# Nanobody variants against an Xre/MbcA/ParS-like antitoxin

The target was the antitoxin Xre/MbcA/ParS-like toxin-binding domain-containing protein from Gammaproteobacteria.

Target sequence: MRRGIVRRVADLALQIEPDRQRVLQWIVYTRLPVRGGKTTFELACNGQGERVLMLLHGLLAQPGQRPAQLPAMP

Starting nanobody (VHH), numbered sequentially: EVQLVESGGGLVQPGGSLTLSCAASGFTVSSSSMAWYRQAPGKKRELVAGIFTDGSTDYMDSVKGRFTISRDNAKNSVYLQMNSLRAEDTAVYYCAAIRTGPNNNLYWGQGTLVTVSS

Predicted starting complex, target first:
Amino acid sequence: MRRGIVRRVADLALQIEPDRQRVLQWIVYTRLPVRGGKTTFELACNGQGERVLMLLHGLLAQPGQRPAQLPAMP
Amino acid sequence: EVQLVESGGGLVQPGGSLTLSCAASGFTVSSSSMAWYRQAPGKKRELVAGIFTDGSTDYMDSVKGRFTISRDNAKNSVYLQMNSLRAEDTAVYYCAAIRTGPNNNLYWGQGTLVTVSS
């Protein structure tokens, strides 16, 4: 069974933020430093959710360092 | 076996140009989303440019208008054309591929160093 893009994003986000409720709030409401500050939800609705996967993978690829919090626009 | 091999890095003066290449094997680049990331000393690795299966592209704001990601399906390769280079573009550049699958795996190349210095 193929997983939807929002579930794939959540799986990666949980590696940074283990609280499922915080991840869900982040997906719906938090503007990201991609595509002019869109949320994950907006990107997924437009078929652009892989952009969030790429952002999270870059952060998780930091050698010897894990990010302490999910990304957000300042 | 998935392999990504970057090339084309080097030393260049500010305002100069370089073309980075990424040769892929073990999968077809047109069936994957591909990206270039970079990591400067003391900085986090950041997404520079992406090219998606539908052919659309996306760029970080600081490189828009200067960098172009492209794909050559016949050569199974992805490129990053870098123009108007600045000192802040100095970094190791990595090619990456997102594969569909249960593990959300991203595959990386070894990286190629770009140094922009007067």

All structures and binding outcomes here were computed predictions, not measurements.

## T57→I + N103→Y

Binder T57 in CDR2 grazed target R35, and N103 in CDR3 had no stable contact. The pair was predicted to strengthen the interaction, and this variant became the reference. I57 still only grazed R35 and Y103 found no steady partner, so the contacts did not explain the gain.

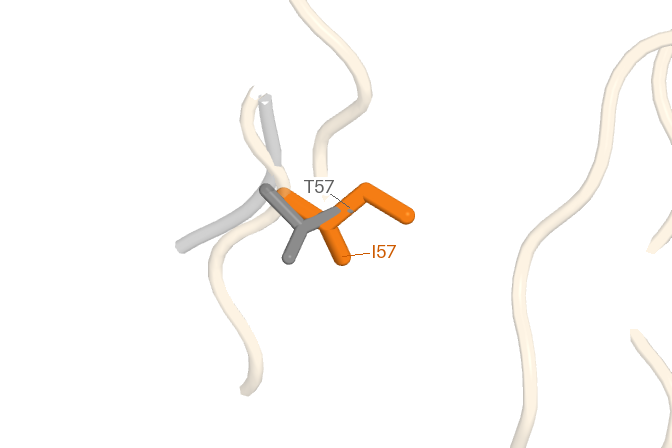
T57→I, with the old side chain gray and the new one orange; target residues, blue in close-ups, are too distant to appear here. Here and below, any dashes link polar atoms that lie close in one sampled model; the text follows the consensus of the predictions, so the two can differ.

## A35→N + G101→V

Binder A35 in CDR1 rested against target M54, while G101 in CDR3 had no regular partner. Predicted binding after these changes was reduced, and the reference was kept. The complex could not be modelled reliably. A larger, polar asparagine may have fitted poorly against the methionine, or valine may have restricted the loop's backbone.

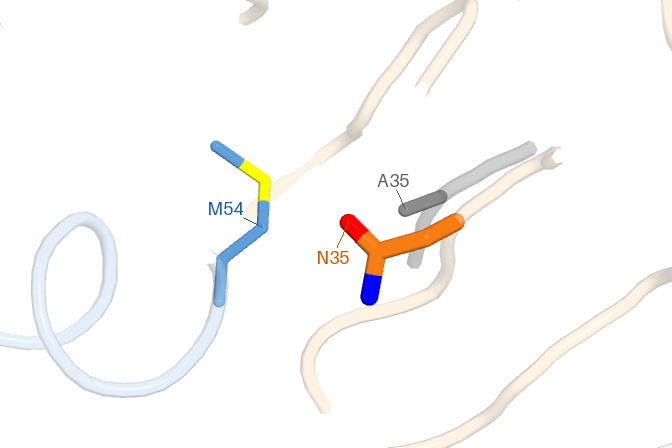
A35→N beside target M54.

## S33→R + S56→T + Y103→F + L106→I

Binder S33 (CDR1) and S56 (CDR2) hydrogen-bonded to target E50 and R51, respectively. In CDR3, L106 lay against target H57 and Y103 had no stable contact. The computed call was binding sharply down, with no dependable pose. Arginine might have been too long for the serine's place, despite a charge complementary to E50, but its effect was not isolated.

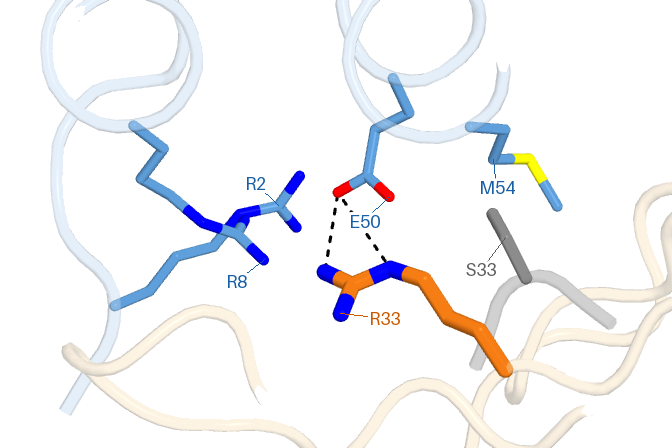
S33→R with target R2, R8, E50 and M54.

## F52→Y + I57→L

In CDR2, F52 covered target E50, R51 and M54, and I57 brushed target R35. The changes weakened the modelled interaction and were dropped. The binder's placement was uncertain, leaving no contacts to explain why two conservative substitutions did harm.

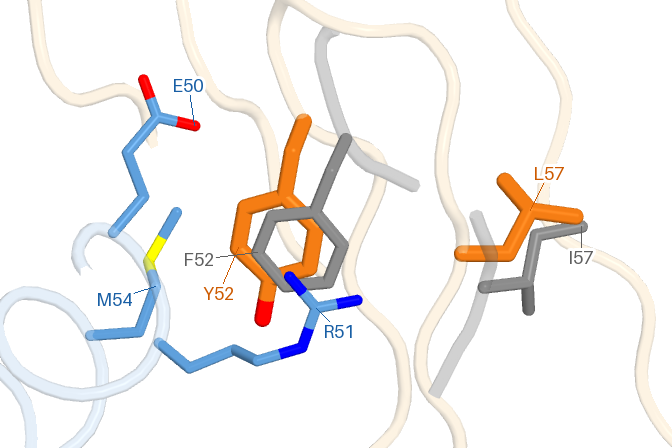
F52→Y + I57→L with target E50, R51 and M54.

## R99→E

Binder R99 in CDR3 made no lasting contact with the target. Predicted binding after the charge reversal was about the same, and the reference kept arginine. E99 only skimmed target R8, probably too loosely for the opposite charges to matter.

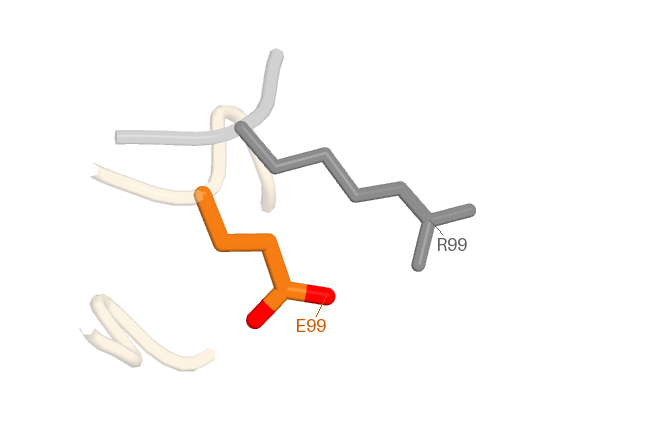
R99→E, with no target residue near enough to draw.

## A35→G + F52→Y + N104→D + L106→I

Binder A35 sat against target M54, and F52 against E50, R51 and M54. In CDR3, N104 leaned on target R8 and L106 on target H57. The prediction put binding up, and all four changes entered the reference.

D104 formed salt bridges with target R3 and R8, and binder T53 gained hydrogen bonds and packing with target E50. Y52 kept E50 and R51 but lost M54, G35 only grazed M54, and I106 stayed on H57. A carboxylate beside two arginines was a plausible source of the gain, although no change was tested alone.

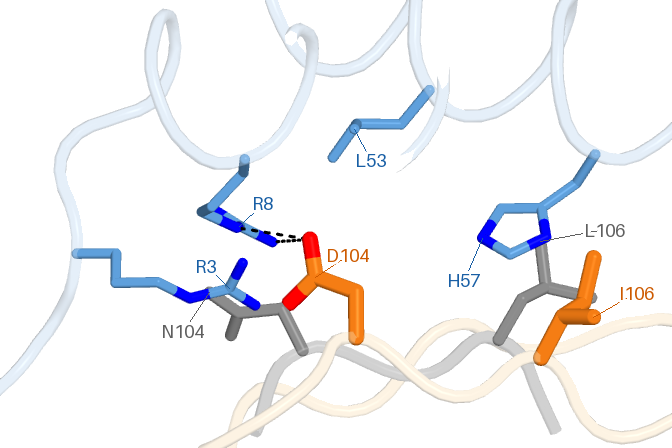
N104→D + L106→I with target R3, R8, L53 and H57.

## Y52→D + I98→S + T100→E + I106→H

Binder Y52 lay on target E50 and R51. In CDR3, I98 contacted target L53, M54 and H57, T100 met R2, and I106 met H57. This set was predicted to weaken the interaction greatly, and no reliable complex emerged. Replacing an aromatic ring and two isoleucines with polar groups probably removed much of the hydrophobic packing.

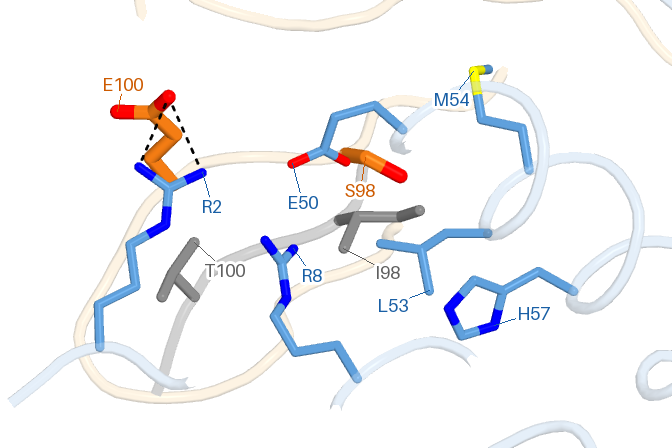
I98→S + T100→E with target R2, R8, E50, L53, M54 and H57.

## S33→G + D58→L + P102→L + D104→K

Binder S33 hydrogen-bonded to target E50, as did the backbone of P102 (CDR3) to target R3. Salt bridges joined D58 (CDR2) to target R35 and R51, and D104 to target R3 and R8. Expected binding after these changes was much reduced, and the pose was unresolved. Losing both aspartates, with a lysine now near target arginines, was a likely cause.

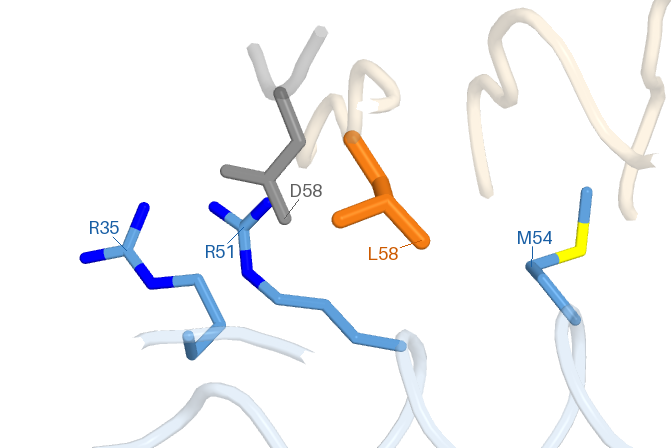
D58→L with target R35, R51 and M54.

## Y52→N

The ring of binder Y52 rested on target E50 and R51. The call for this single change was predicted binding far down. N52 made only glancing contact with target E50 and M54. Binder T53 lost its backbone hydrogen bond and packing with E50, although D58 gained packing against target R35. The ring apparently provided a broad surface that asparagine could not, and may have helped seat CDR2.

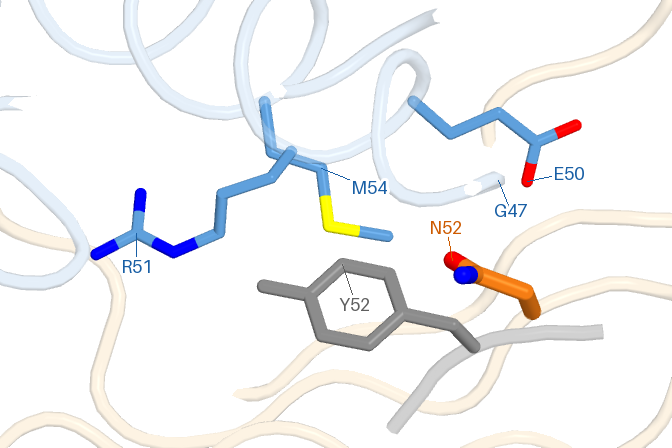
Y52→N with target G47, E50, R51 and M54.

## I98→L

Binder I98 pressed against L53, M54 and H57 on a target helix. Leucine strengthened the modelled interaction and was carried forward. L98 kept L53 and M54 and exchanged H57 for E50, while binder Y52 lost its packing on target E50 and T53 lost its hydrogen bonds to it. Moving the side-chain branch outward probably improved the fit enough to outweigh those losses.

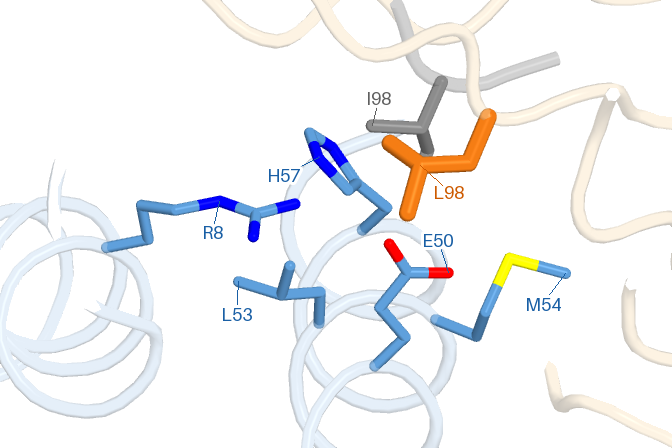
I98→L with target R8, E50, L53, M54 and H57.

## Y52→K + T100→F

Binder Y52 lay against target R51, and T100 lightly touched target R2, R8 and E50. Computed binding afterwards was greatly reduced. The nanobody took a different pose, with K52 against target Q25, Y29 and T30, hydrogen-bonding to T30, and F100 against target Q21 and L24. Repulsion between lysine and R51 may have disfavored the original site.

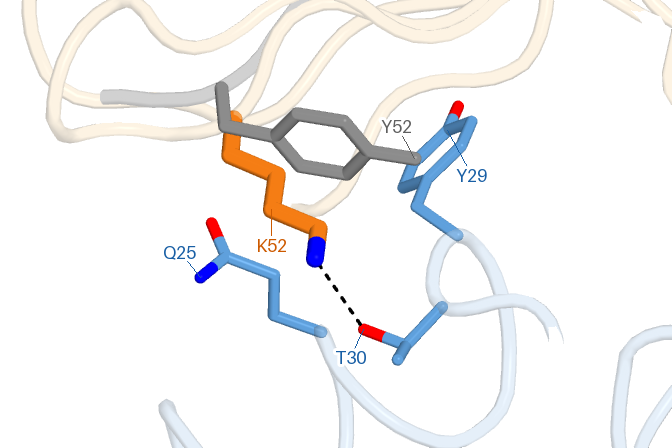
Y52→K with target Q25, Y29 and T30, the old binder overlaid on the new pose.

## M34→Y + Y52→E + S56→Q + D58→W

Binder M34 in CDR1 grazed target M54. Binder Y52, S56 and D58 converged on target R51 through packing, a hydrogen bond and a salt bridge, and D58 also paired with target R35. The prediction had binding steeply down.

Y34 still grazed M54, E52 formed a salt bridge with R51, Q56 hydrogen-bonded to target Q48 and R51, and W58 lay on R51 and M54. Target R35, however, lost its acidic partner and had the like charge of binder K64 nearby. The new contacts apparently could not replace the original ring and aspartate.

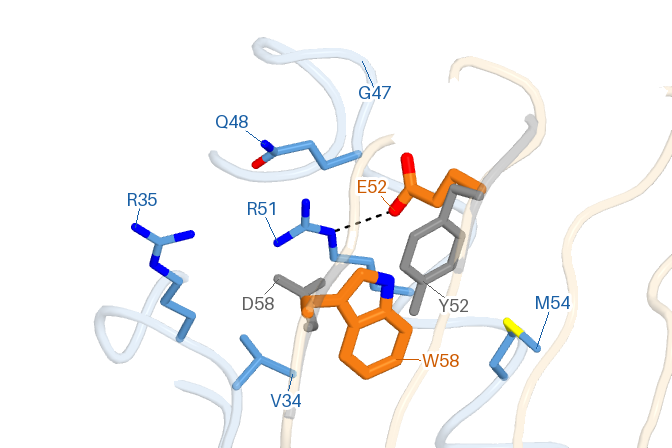
D58→W + Y52→E with target V34, R35, G47, Q48, R51 and M54.

## S33→I + D58→S + P102→Y

Binder S33 hydrogen-bonded to target E50, D58 bridged target R35 and R51, and P102 brushed target R3. Together the changes were predicted to weaken the interaction severely, and they gave no trustworthy pose. Isoleucine lacked the hydroxyl for E50 and serine lacked the charge for the arginines, so either could have been responsible.

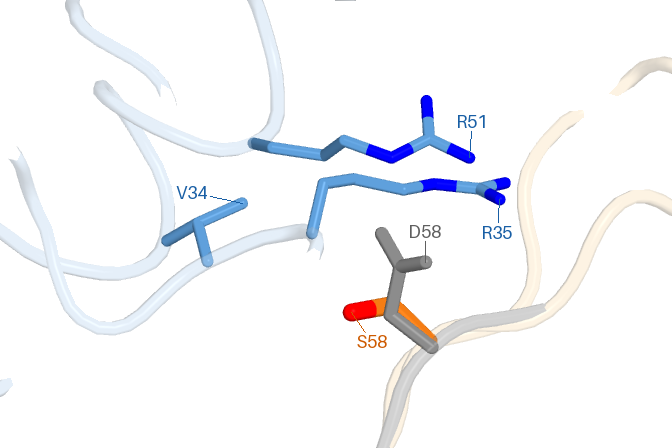
D58→S with target V34, R35 and R51, the variant overlaid on the earlier design's pose.

## M34→I + S56→E + L98→Y + T100→Q

Binder S56 hydrogen-bonded to target R51, and L98 sat on target E50, L53 and M54. Binder M34 skimmed M54, as T100 did target R2, R8 and E50. Modelled binding after this set was much lower.

E56 formed a salt bridge with target R35 in place of the bond to R51, Y98 added a hydrogen bond to target R8, and I34 and Q100 remained peripheral. Binder S33 and Y52 gained packing on M54, and binder D54 paired with R51. However, framework Y37 lost its packing on M54, and D58 its packing on R51. The larger side chains may have unsettled the fit despite the added polar contacts.

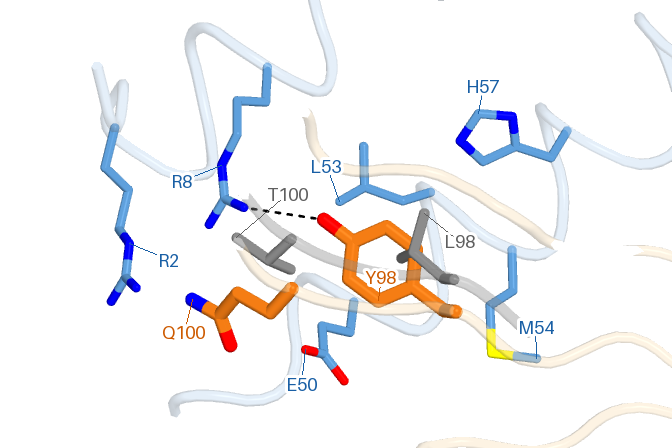
L98→Y + T100→Q with target R2, R8, E50, L53, M54 and H57.

## P102→Y

Binder P102 made only slight contact with target R3. The computed call was essentially flat, so the reference stood. Y102 grazed target M1 and R3, suggesting a tolerant position at the interface edge. This pointed to S33→I or D58→S as the likelier cause of the earlier loss involving P102→Y.

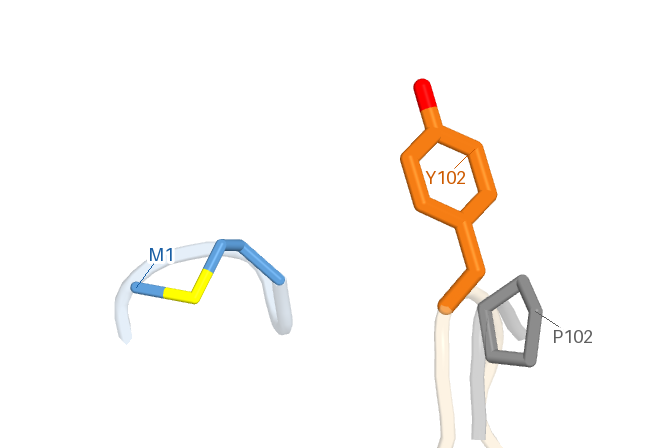
P102→Y beside target M1.

## Y52→R + S56→T + I57→V + D104→I

Binder Y52 leaned on target R51, S56 hydrogen-bonded to it, and I57 brushed it and target R35. Binder D104 held a salt bridge to target R8. The changes greatly weakened the predicted interaction and left the pose uncertain. Adding a positive charge and removing a negative one probably suited this arginine-rich surface poorly.

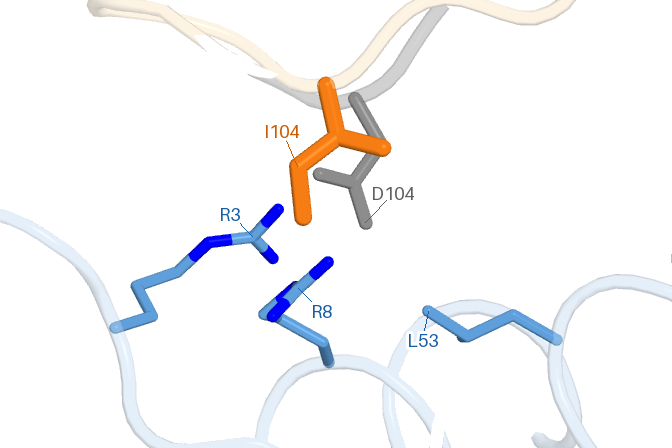
D104→I with target R3, R8 and L53, the variant overlaid on the earlier design's pose.

## G55→S + P102→Y + N105→R

Binder G55 in CDR2 and N105 in CDR3 had no stable contacts, and P102 grazed target R3. Predicted binding after these changes was improved, and the variant became the reference. S55 and R105 found no steady partners, Y102 brushed target M1 and R3, and binder S33 gained packing on target M54. Since P102→Y alone had been neutral, the other changes probably contributed, perhaps through loop shape, but their own contacts offered no explanation.

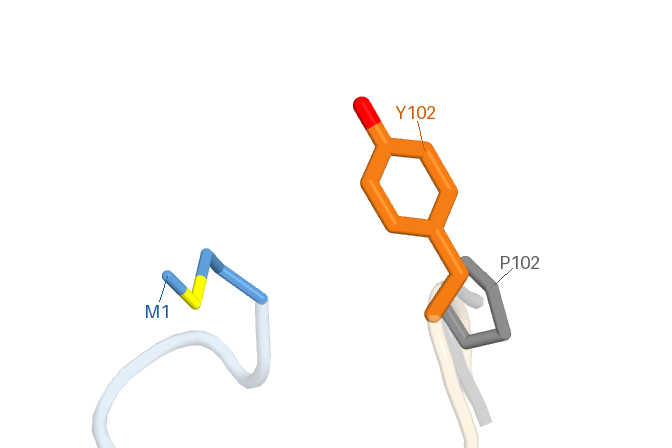
P102→Y with target M1.

## The resulting design

The last reference was the best overall, with a confidently modelled interface and far better predicted binding than the start. It carried A35→G + F52→Y + G55→S + T57→I + I98→L + P102→Y + N103→Y + N104→D + N105→R + L106→I.

Final sequence: EVQLVESGGGLVQPGGSLTLSCAASGFTVSSSSMGWYRQAPGKKRELVAGIYTDSSIDYMDSVKGRFTISRDNAKNSVYLQMNSLRAEDTAVYYCAALRTGYYDRIYWGQGTLVTVSS

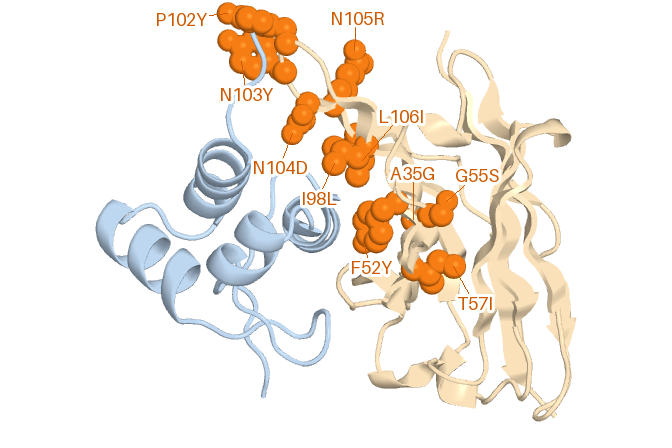
The whole final complex, with the target pale blue, the binder pale orange and side chains that differ from the start as orange spheres.

## What the target wanted from a binder

The predictions favored close hydrophobic packing along the target helix. Binder L98 covered target L53 and M54, and I106 met H57. The unchanged framework contributed too: Y37 and L47 lay on target M54, with Y37 also hydrogen-bonding to its backbone, while R45 and W108 met target A61. At binder position 98, leucine beat isoleucine directly, whereas serine and tyrosine appeared only in combinations that fared much worse.

Around that patch, the predictions favored aspartates facing target arginines: binder D58 for R35 and R51, and D104 for R8. They also favored an aromatic ring at binder position 52 against R51, and serines at 33 and 56 to hydrogen-bond with target E50 and R51. The ring's value was shown by a single change, while the evidence for the aspartates and serines came from combinations.

The changes to avoid, by these predictions, were removing that ring or either aspartate, placing positive charge at binder positions 52 or 104, and enlarging the two serines. Binder positions 99 and 102 each tolerated a substitution. Extra hydrogen bonds and salt bridges did not rescue variants that gave up established packing or charge pairs.